# A nanobody against bacterial dTTP/UTP pyrophosphatase

The starting design is a 122-residue nanobody that sits side-on against a bacterial dTTP/UTP pyrophosphatase. Its framework covers a target helix, while its CDR3 runs along a target strand. Every structure here, and every gain, loss or tie, is estimated by computation rather than measured.

Target sequence: MSSTPIILASASHRRLDLLKQLGLSVATLNTDIDESKLRAESPQAYAVRMAKEKMNVAEGLCNDSPAILITADTIVVCDNRVIHKPRVKESGLDALLCLSNREHSVFSAVMVSDGRKSEQVLVESKVTFREISIREASAYWRSGEPIGKAGGYAIQGKGAVFITNICGSYSCVMGLPLYETALMLKKFNIDCILDMK

Starting nanobody: QVQLQESGGGLVQAGGSLRLSCAVSGSLSSISGVGWYRQAPGKQREFVASITSGGGTVYRDSVKGRFTISRDNAKNTVYLQMNSLKPEDTAVYYCNAQKSDPGRRGFSTNYWGQGTQVTVSS

Modelled complex:
Amino acid sequence: MSSTPIILASASHRRLDLLKQLGLSVATLNTDIDESKLRAESPQAYAVRMAKEKMNVAEGLCNDSPAILITADTIVVCDNRVIHKPRVKESGLDALLCLSNREHSVFSAVMVSDGRKSEQVLVESKVTFREISIREASAYWRSGEPIGKAGGYAIQGKGAVFITNICGSYSCVMGLPLYETALMLKKFNIDCILDMK
Amino acid sequence: QVQLQESGGGLVQAGGSLRLSCAVSGSLSSISGVGWYRQAPGKQREFVASITSGGGTVYRDSVKGRFTISRDNAKNTVYLQMNSLKPEDTAVYYCNAQKSDPGRRGFSTNYWGQGTQVTVSS
Repeated sequence: MSSTPIILASASHRRLDLLKQLGLSVATLNTDIDESKLRAESPQAYAVRMAKEKMNVAEGLCNDSPAILITADTIVVCDNRVIHKPRVKESGLDALLCLSNREHSVFSAVMVSDGRKSEQVLVESKVTFREISIREASAYWRSGEPIGKAGGYAIQGKGAVFITNICGSYSCVMGLPLYETALMLKKFNIDCILDMK
Repeated sequence: QVQLQESGGGLVQAGGSLRLSCAVSGSLSSISGVGWYRQAPGKQREFVASITSGGGTVYRDSVKGRFTISRDNAKNTVYLQMNSLKPEDTAVYYCNAQKSDPGRRGFSTNYWGQGTQVTVSS
């Protein structure tokens, strides 16, 4: 029946907006986990583990209430190193200058669960930046956009002007790969196209 | 379909050791990793350790140096050797296997065991 709620267990407004793009009515739930990467853990394994640990928390918070839960984690990887969310100018400039004039990977991990079964995916998209000057990086930091963004940029904002090419999907780079998410939701009897409202 | 059977839990004094086993059976192709999670009363399930099909291992910081994950491919069994146990290690320990979907690139399914209780007394 159509009474089963869909809950996005994420604080990301970008992911909420992406799910609304699919025409879904979605409640939100915040998870608070230790997001530290473990030594010897690959970036890919890290992203998958983050989505899974967020799901563990979300399932515990929903207990026995029927719900379809969605968790995700998004990381930017260059030179096999995770470029974390900058909190200060120095980190933000370092992130952009590291990514300048080269290709990097964005990995988005997504997990969908109804408490009995779960589906998960790891999606990679490759993003190429043009050369970015120190002056440009400083101006971009002053805009406030890079604060709290994986890799120190937002594809849906002014950060778009640095991007010359994407191999993959825009939604993966934004933080929730919509094609793969829709495929997973279909396993839970949600058809984003046929169930249009 | 993959089945996971945990064993080896029990009651042990602080400073002691236990060895957990996870026997993996069923459709074993494309298993990319096997790991251990634990859940203490009133807490969320948390990652402990994992081993990939290629042999790479990862440990939660609080157990690194005390716990060792290993695999016996002939028996399709993954072990968690737990040494220098502390009361805060008390939990139900769950085995998790991740199986890659051969028909859908990047997708996988998680399988969980029923869990085995580890109790560390002070």

Numbering is sequential along each chain and follows no antibody scheme. The binder's Gly106 and Ser108 pair, backbone to backbone, with the target's Leu122 and Gln120. Between them, binder Phe107 lies on a largely hydrophobic patch, while binder Tyr37, Asn96 and Asn110 gather around target Lys52 on the helix.

## Around target Lys52 and Gln120

The first variant combines G56S and Q98E. Binder Gly56, in CDR2, has no lasting contact with the target, while Gln98, in CDR3, hydrogen-bonds to target Gln120. The pair is predicted to improve binding, so this becomes the template, the design on which further changes are made. Glu98 keeps the hydrogen bond and adds a salt bridge to target Lys52, against which binder Trp112 now also rests. Ser56 stays out of contact, so the new charge pair is the likelier explanation, although this variant alone cannot separate the changes.

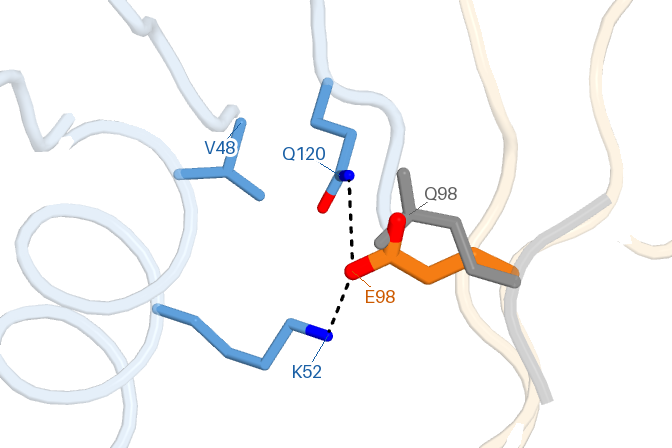
Q98E is shown with the old side chain gray, the new one orange, and target Val48, Lys52 and Gln120 blue. These views use one predicted model apiece and draw its polar contacts as dashes; only those that persist from model to model count as bonds in the text.

Next come T57A and S108A. Binder Thr57 only grazes target Ala40, and Ser108 hydrogen-bonds to target Gln120 through both side chain and backbone. The variant ranks higher, and both changes are kept. Ala57 remains peripheral, while Ala108 retains the backbone bond and lies against Gln120. Binder Glu98 and Thr109 settle against target Gln120 and Glu119, respectively, and binder Asn110 gains a backbone bond to target Ser118. Removing the serine hydroxyl may let the strands pair more fully.

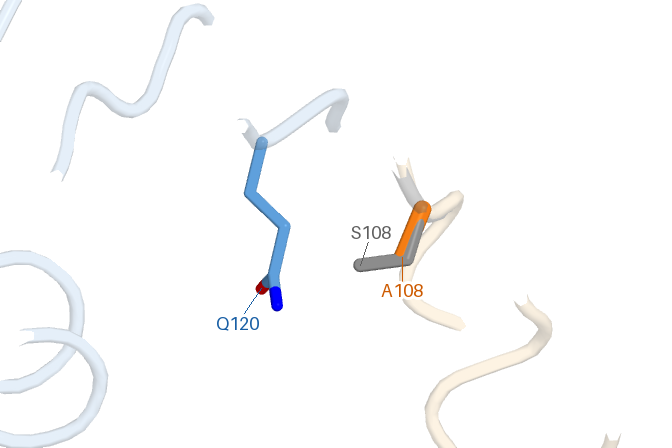
S108A is shown beside target Gln120.

E98Q puts glutamine back in place of the binder glutamate that links target Lys52 and Gln120. It is predicted to bind far worse. The Gln120 contacts survive, but the salt bridge goes. Since the side chains are nearly the same shape, the negative charge appears to be what matters.

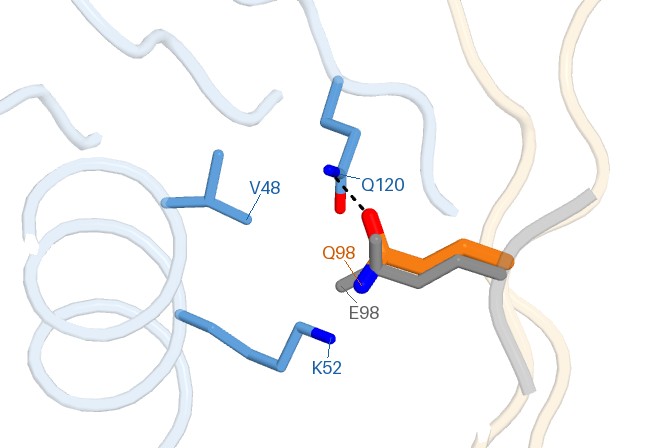
E98Q is shown with target Val48, Lys52 and Gln120.

A108G removes the binder methyl group that rests on target Gln120. The ranking hardly moves, and the template keeps alanine. Gly108 preserves the backbone bond, although neither it nor binder Glu98 now packs against Gln120, which suggests that this packing is dispensable.

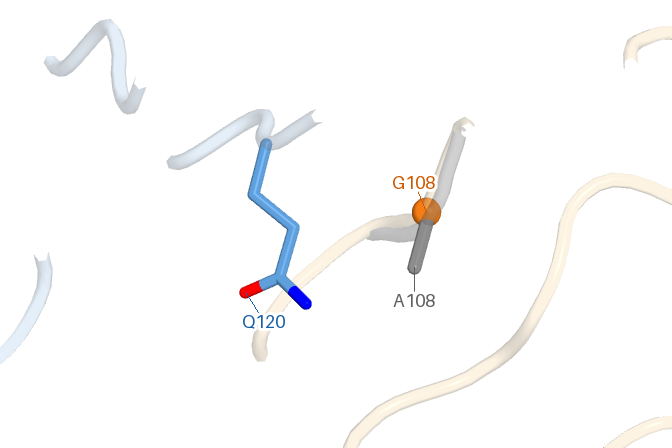
A108G is shown beside target Gln120.

## CDR3 along the target strand

R104I and F107Y alter binder Arg104, which sits near the similarly charged target Lys187, and binder Phe107, which covers target Val121, Glu180, Leu183 and Met184. Predicted binding is about the same, and neither change is adopted. Ile104 merely brushes Leu183. Tyr107 keeps Val121 and Met184 but trades the other contacts for target Lys187 and Glu119, hydrogen-bonding to the latter. Gains and losses may cancel.

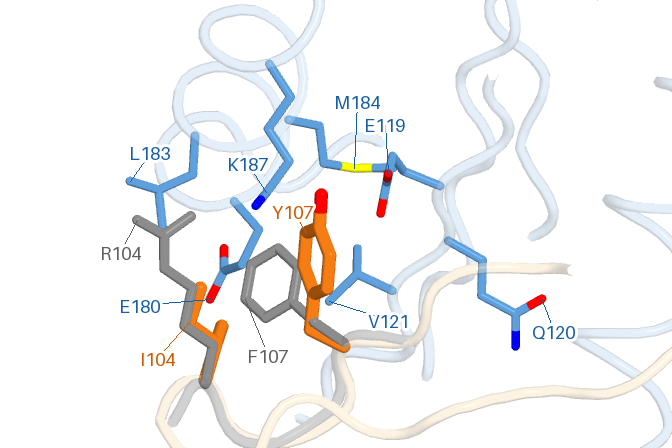
R104I and F107Y are shown with target residues including Glu119, Val121, Leu183, Met184 and Lys187.

D101N comes with N110H. Binder Asp101 scarcely reaches target Lys187, whereas Asn110 hydrogen-bonds to target Lys52 and Gln120 and fits against target Met111 and Ser118. This variant ranks far lower. Asn101 stays marginal. His110 holds on to the strand but leans on Lys52 without a hydrogen bond, and binder Glu98 loses its salt bridge. The bulkier ring may be disturbing that charge pair.

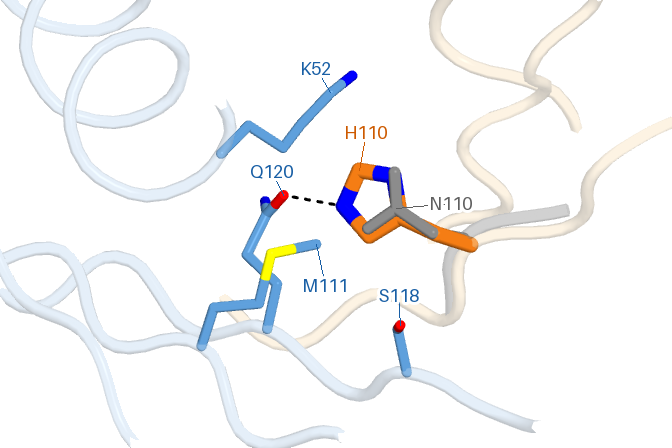
N110H is shown with target Lys52, Met111, Ser118 and Gln120.

D101W and N110D replace the same binder residues, the aspartate near target Lys187 and the asparagine beside target Lys52. The result is level with the template, which stays. Asp110 keeps the strand contacts and forms a salt bridge to Lys52, while Trp101 spreads over target Glu119, Leu183, Met184 and Lys187, hydrogen-bonding to Glu119. Aspartate probably fits because it has asparagine's shape, but the added contacts bring no evident gain.

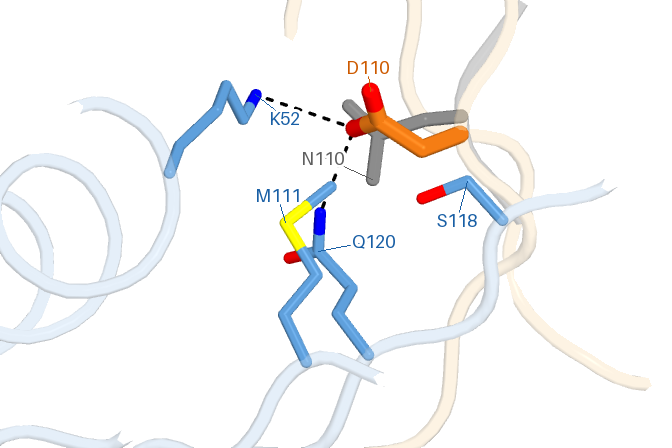
N110D is shown with target Lys52, Met111, Ser118 and Gln120.

N110E places a longer acid where the binder's asparagine joins target Lys52, Ser118 and Gln120. It is predicted to impair binding severely. Glu110 makes a salt bridge to Lys52, but loses the backbone bond to Ser118 and the hydrogen bond to Gln120. The extra length apparently pulls this position off the strand, and a complementary charge does not compensate.

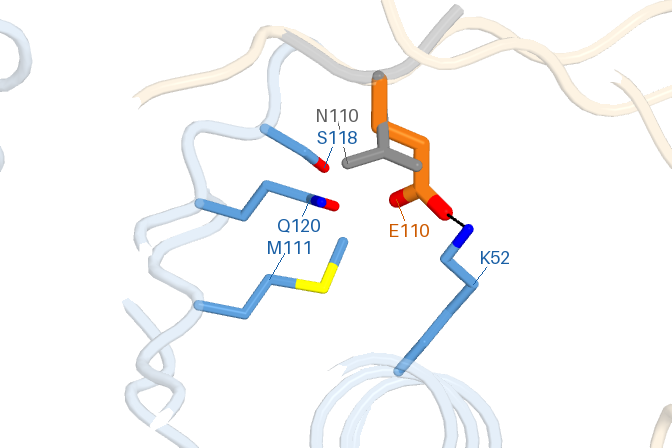
N110E is shown with target Lys52, Met111, Ser118 and Gln120.

A108D swaps the binder alanine lying against target Gln120 for an acid. The variant ranks far below the template. Asp108 keeps the Gln120 contacts, while target Glu119 loses its packing with binder Thr109 and forms a salt bridge with binder Arg104. These shifts hardly explain so large a drop; partly shielding a carboxylate from water may be the cost.

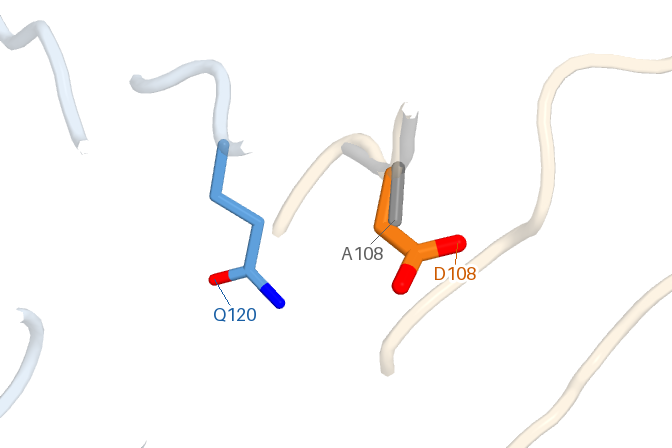
A108D is shown beside target Gln120.

A57L and A108S change the binder alanines that graze target Ala40 and rest on target Gln120. The pair is predicted to bind worse. Leu57 remains peripheral. Ser108 recovers its side-chain hydrogen bond and binder Arg104 pairs with target Glu119, but the contacts that binder Glu98, Thr109 and Asn110 gained earlier disappear. This fits the idea that the hydroxyl hinders strand pairing, though the leucine may contribute.

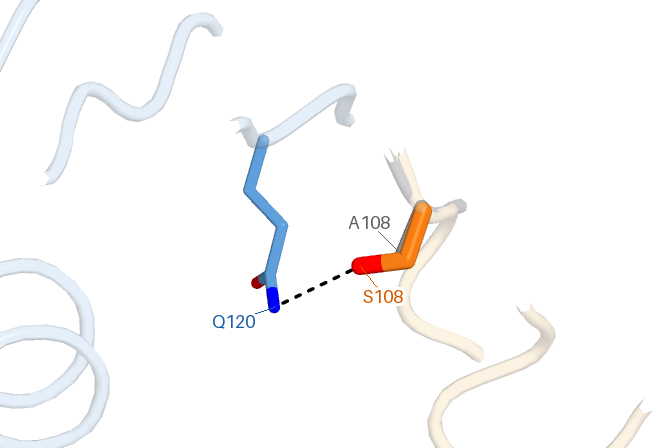
A108S is shown beside target Gln120.

## CDR1 and the base of CDR3

G33L adds a side chain in CDR1, where the binder's glycine has no persistent target contact. It is predicted to improve binding and joins the template. Leu33 makes no lasting contact either, but binder Gln44 now hydrogen-bonds to the backbone of target Asp32, and binder Asn96 and Trp112 pack against target Lys52 and Asn56, respectively. The effect seems indirect, perhaps through firmer packing within the nanobody.

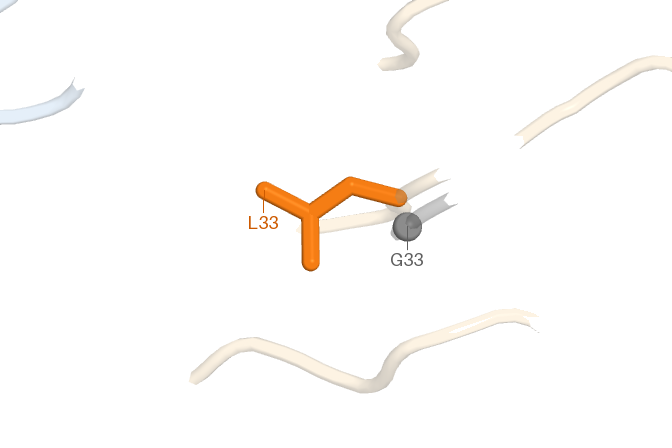
G33L is shown with no target residue near enough to draw.

E98Q and N110T change binder Glu98, the partner of target Lys52, and binder Asn110, which now touches target Met111, Ser118 and Gln120. Together they rank far lower. Thr110 keeps the hydrogen bonds to the strand, but the salt bridge is gone, as are the new contacts of binder Gln44 and Trp112. Given its earlier effect, E98Q could account for the drop, leaving threonine's role unclear.

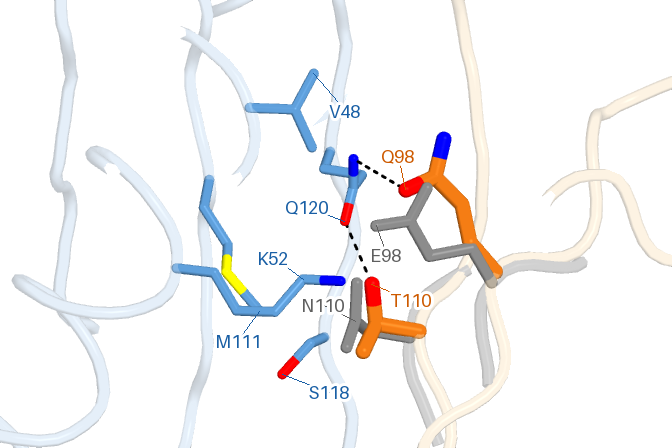
E98Q and N110T are shown with target Val48, Lys52, Met111, Ser118 and Gln120.

## The target strand and neighbouring hydrophobic patch

G106I replaces the binder glycine whose backbone pairs with target Leu122. Predicted binding is much worse. Ile106 keeps that bond and touches Leu122, and binder Arg105 reaches target Tyr179 and Glu180. However, binder Phe107 leaves target Leu183, and binder Gln44 and Asn96 lose their recent gains. A side chain branched so close to the backbone may distort the loop.

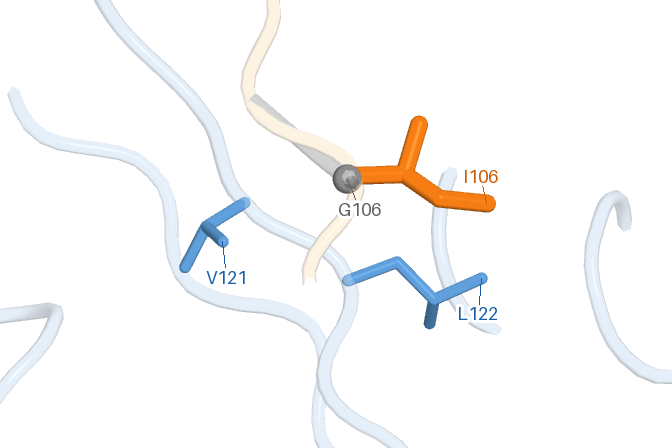
G106I is shown with target Val121 and Leu122.

N96Q and A108P alter binder Asn96, hydrogen-bonded to target Lys52, and binder Ala108, paired with target Gln120. The variant ranks far lower. Its modelled placement is too uncertain for contacts to be read. Proline lacks the backbone NH used in strand pairing, a plausible cause, but the longer glutamine could also interfere.

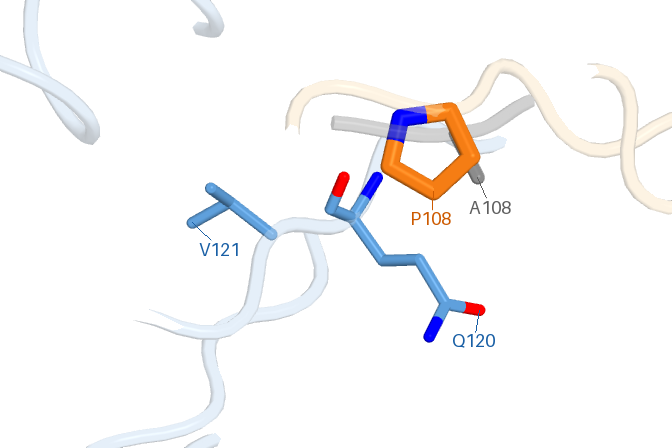
A108P is shown with target Gln120 and Val121.

R104Y replaces a binder arginine that now hydrogen-bonds to target Tyr179 and lies on target Leu183. The predicted effect is neutral, and arginine stays. Tyr104 keeps only the Leu183 contact, so neither the charge nor the hydrogen bond seems essential.

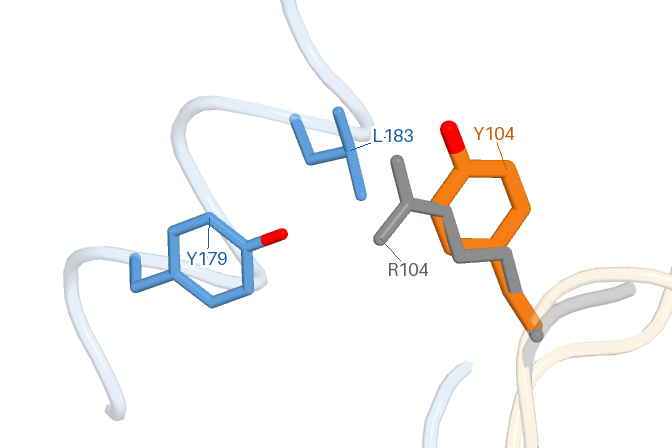
R104Y is shown with target Tyr179 and Leu183.

G106M returns to the binder glycine opposite target Leu122. It ranks alongside the template and is not carried forward. Met106 preserves the backbone bond and rests on target Val121. Evidently there is room for a side chain, which points to branching as isoleucine's problem.

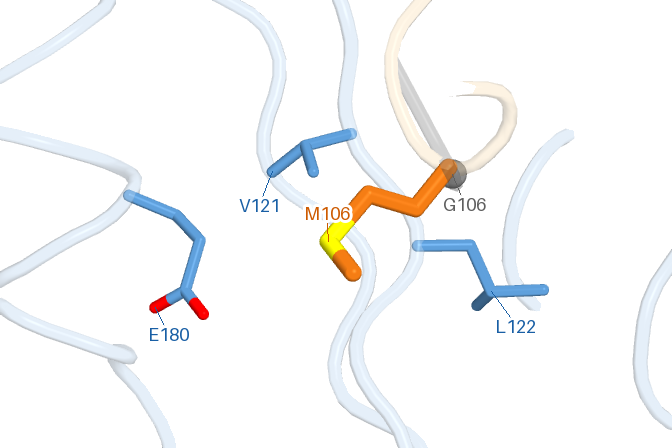
G106M is shown with target Val121, Leu122 and Glu180.

Y59S and F107L change binder Tyr59, which skims target Leu38, and binder Phe107, which spans target Val121, Glu180, Leu183 and Met184. The pair is predicted to impair binding. Ser59 still skims Leu38, but Leu107 reaches only Val121 and Met184, and binder Gln44 loses its bond to target Asp32. Poorer coverage of the patch is a likely reason, although Y59S may share responsibility.

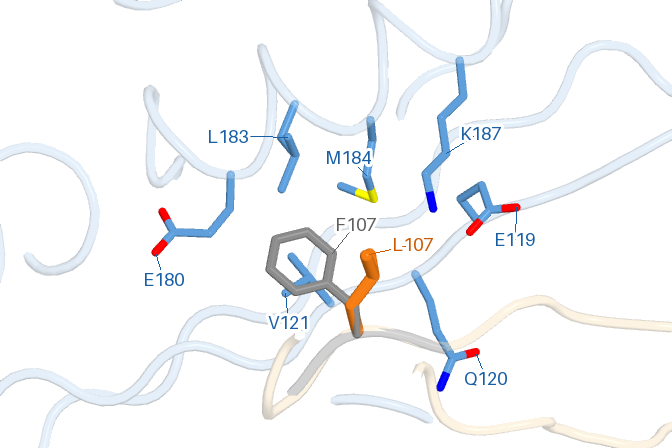
F107L is shown with target residues including Val121, Glu180, Leu183 and Met184.

## The whole interface

The best design is the template established by G33L, which also carries G56S, T57A, Q98E and S108A. It ranks far above the start, and its interface is predicted with confidence.

Final nanobody: QVQLQESGGGLVQAGGSLRLSCAVSGSLSSISLVGWYRQAPGKQREFVASITSGGSAVYRDSVKGRFTISRDNAKNTVYLQMNSLKPEDTAVYYCNAEKSDPGRRGFATNYWGQGTQVTVSS

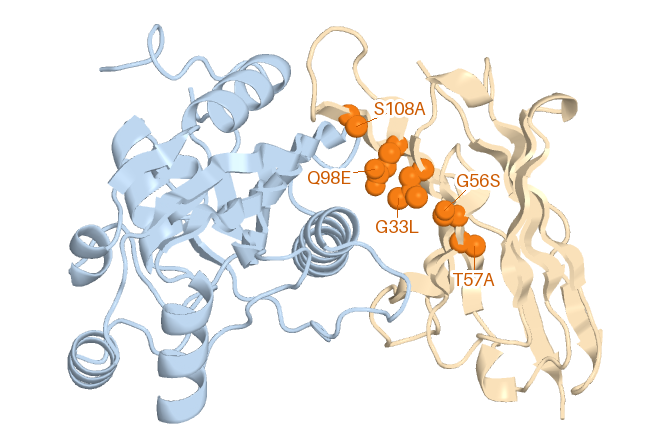
The final complex is shown with the target pale blue, the binder pale orange and the changed side chains as orange spheres.

The predictions favor a binder whose CDR3 backbone, at positions 106, 108 and 110, pairs with target Leu122, Gln120 and Ser118, while a glutamate at binder position 98 meets target Lys52. On the binder, they prefer alanine or glycine at 108, a short asparagine or possibly aspartate at 110, and probably an aromatic ring at 107. Leucine at 33 helps without steady target contact, and position 104 is tolerant.

They argue against neutralising binder Glu98, and against isoleucine at 106, aspartate at 108 or glutamate at 110. Serine or proline at 108 and histidine at 110 also look unfavorable, though each was changed alongside another residue. Extra contacts alone do not reliably improve predicted binding, so preserving the strand pairing and the Glu98 salt bridge comes first.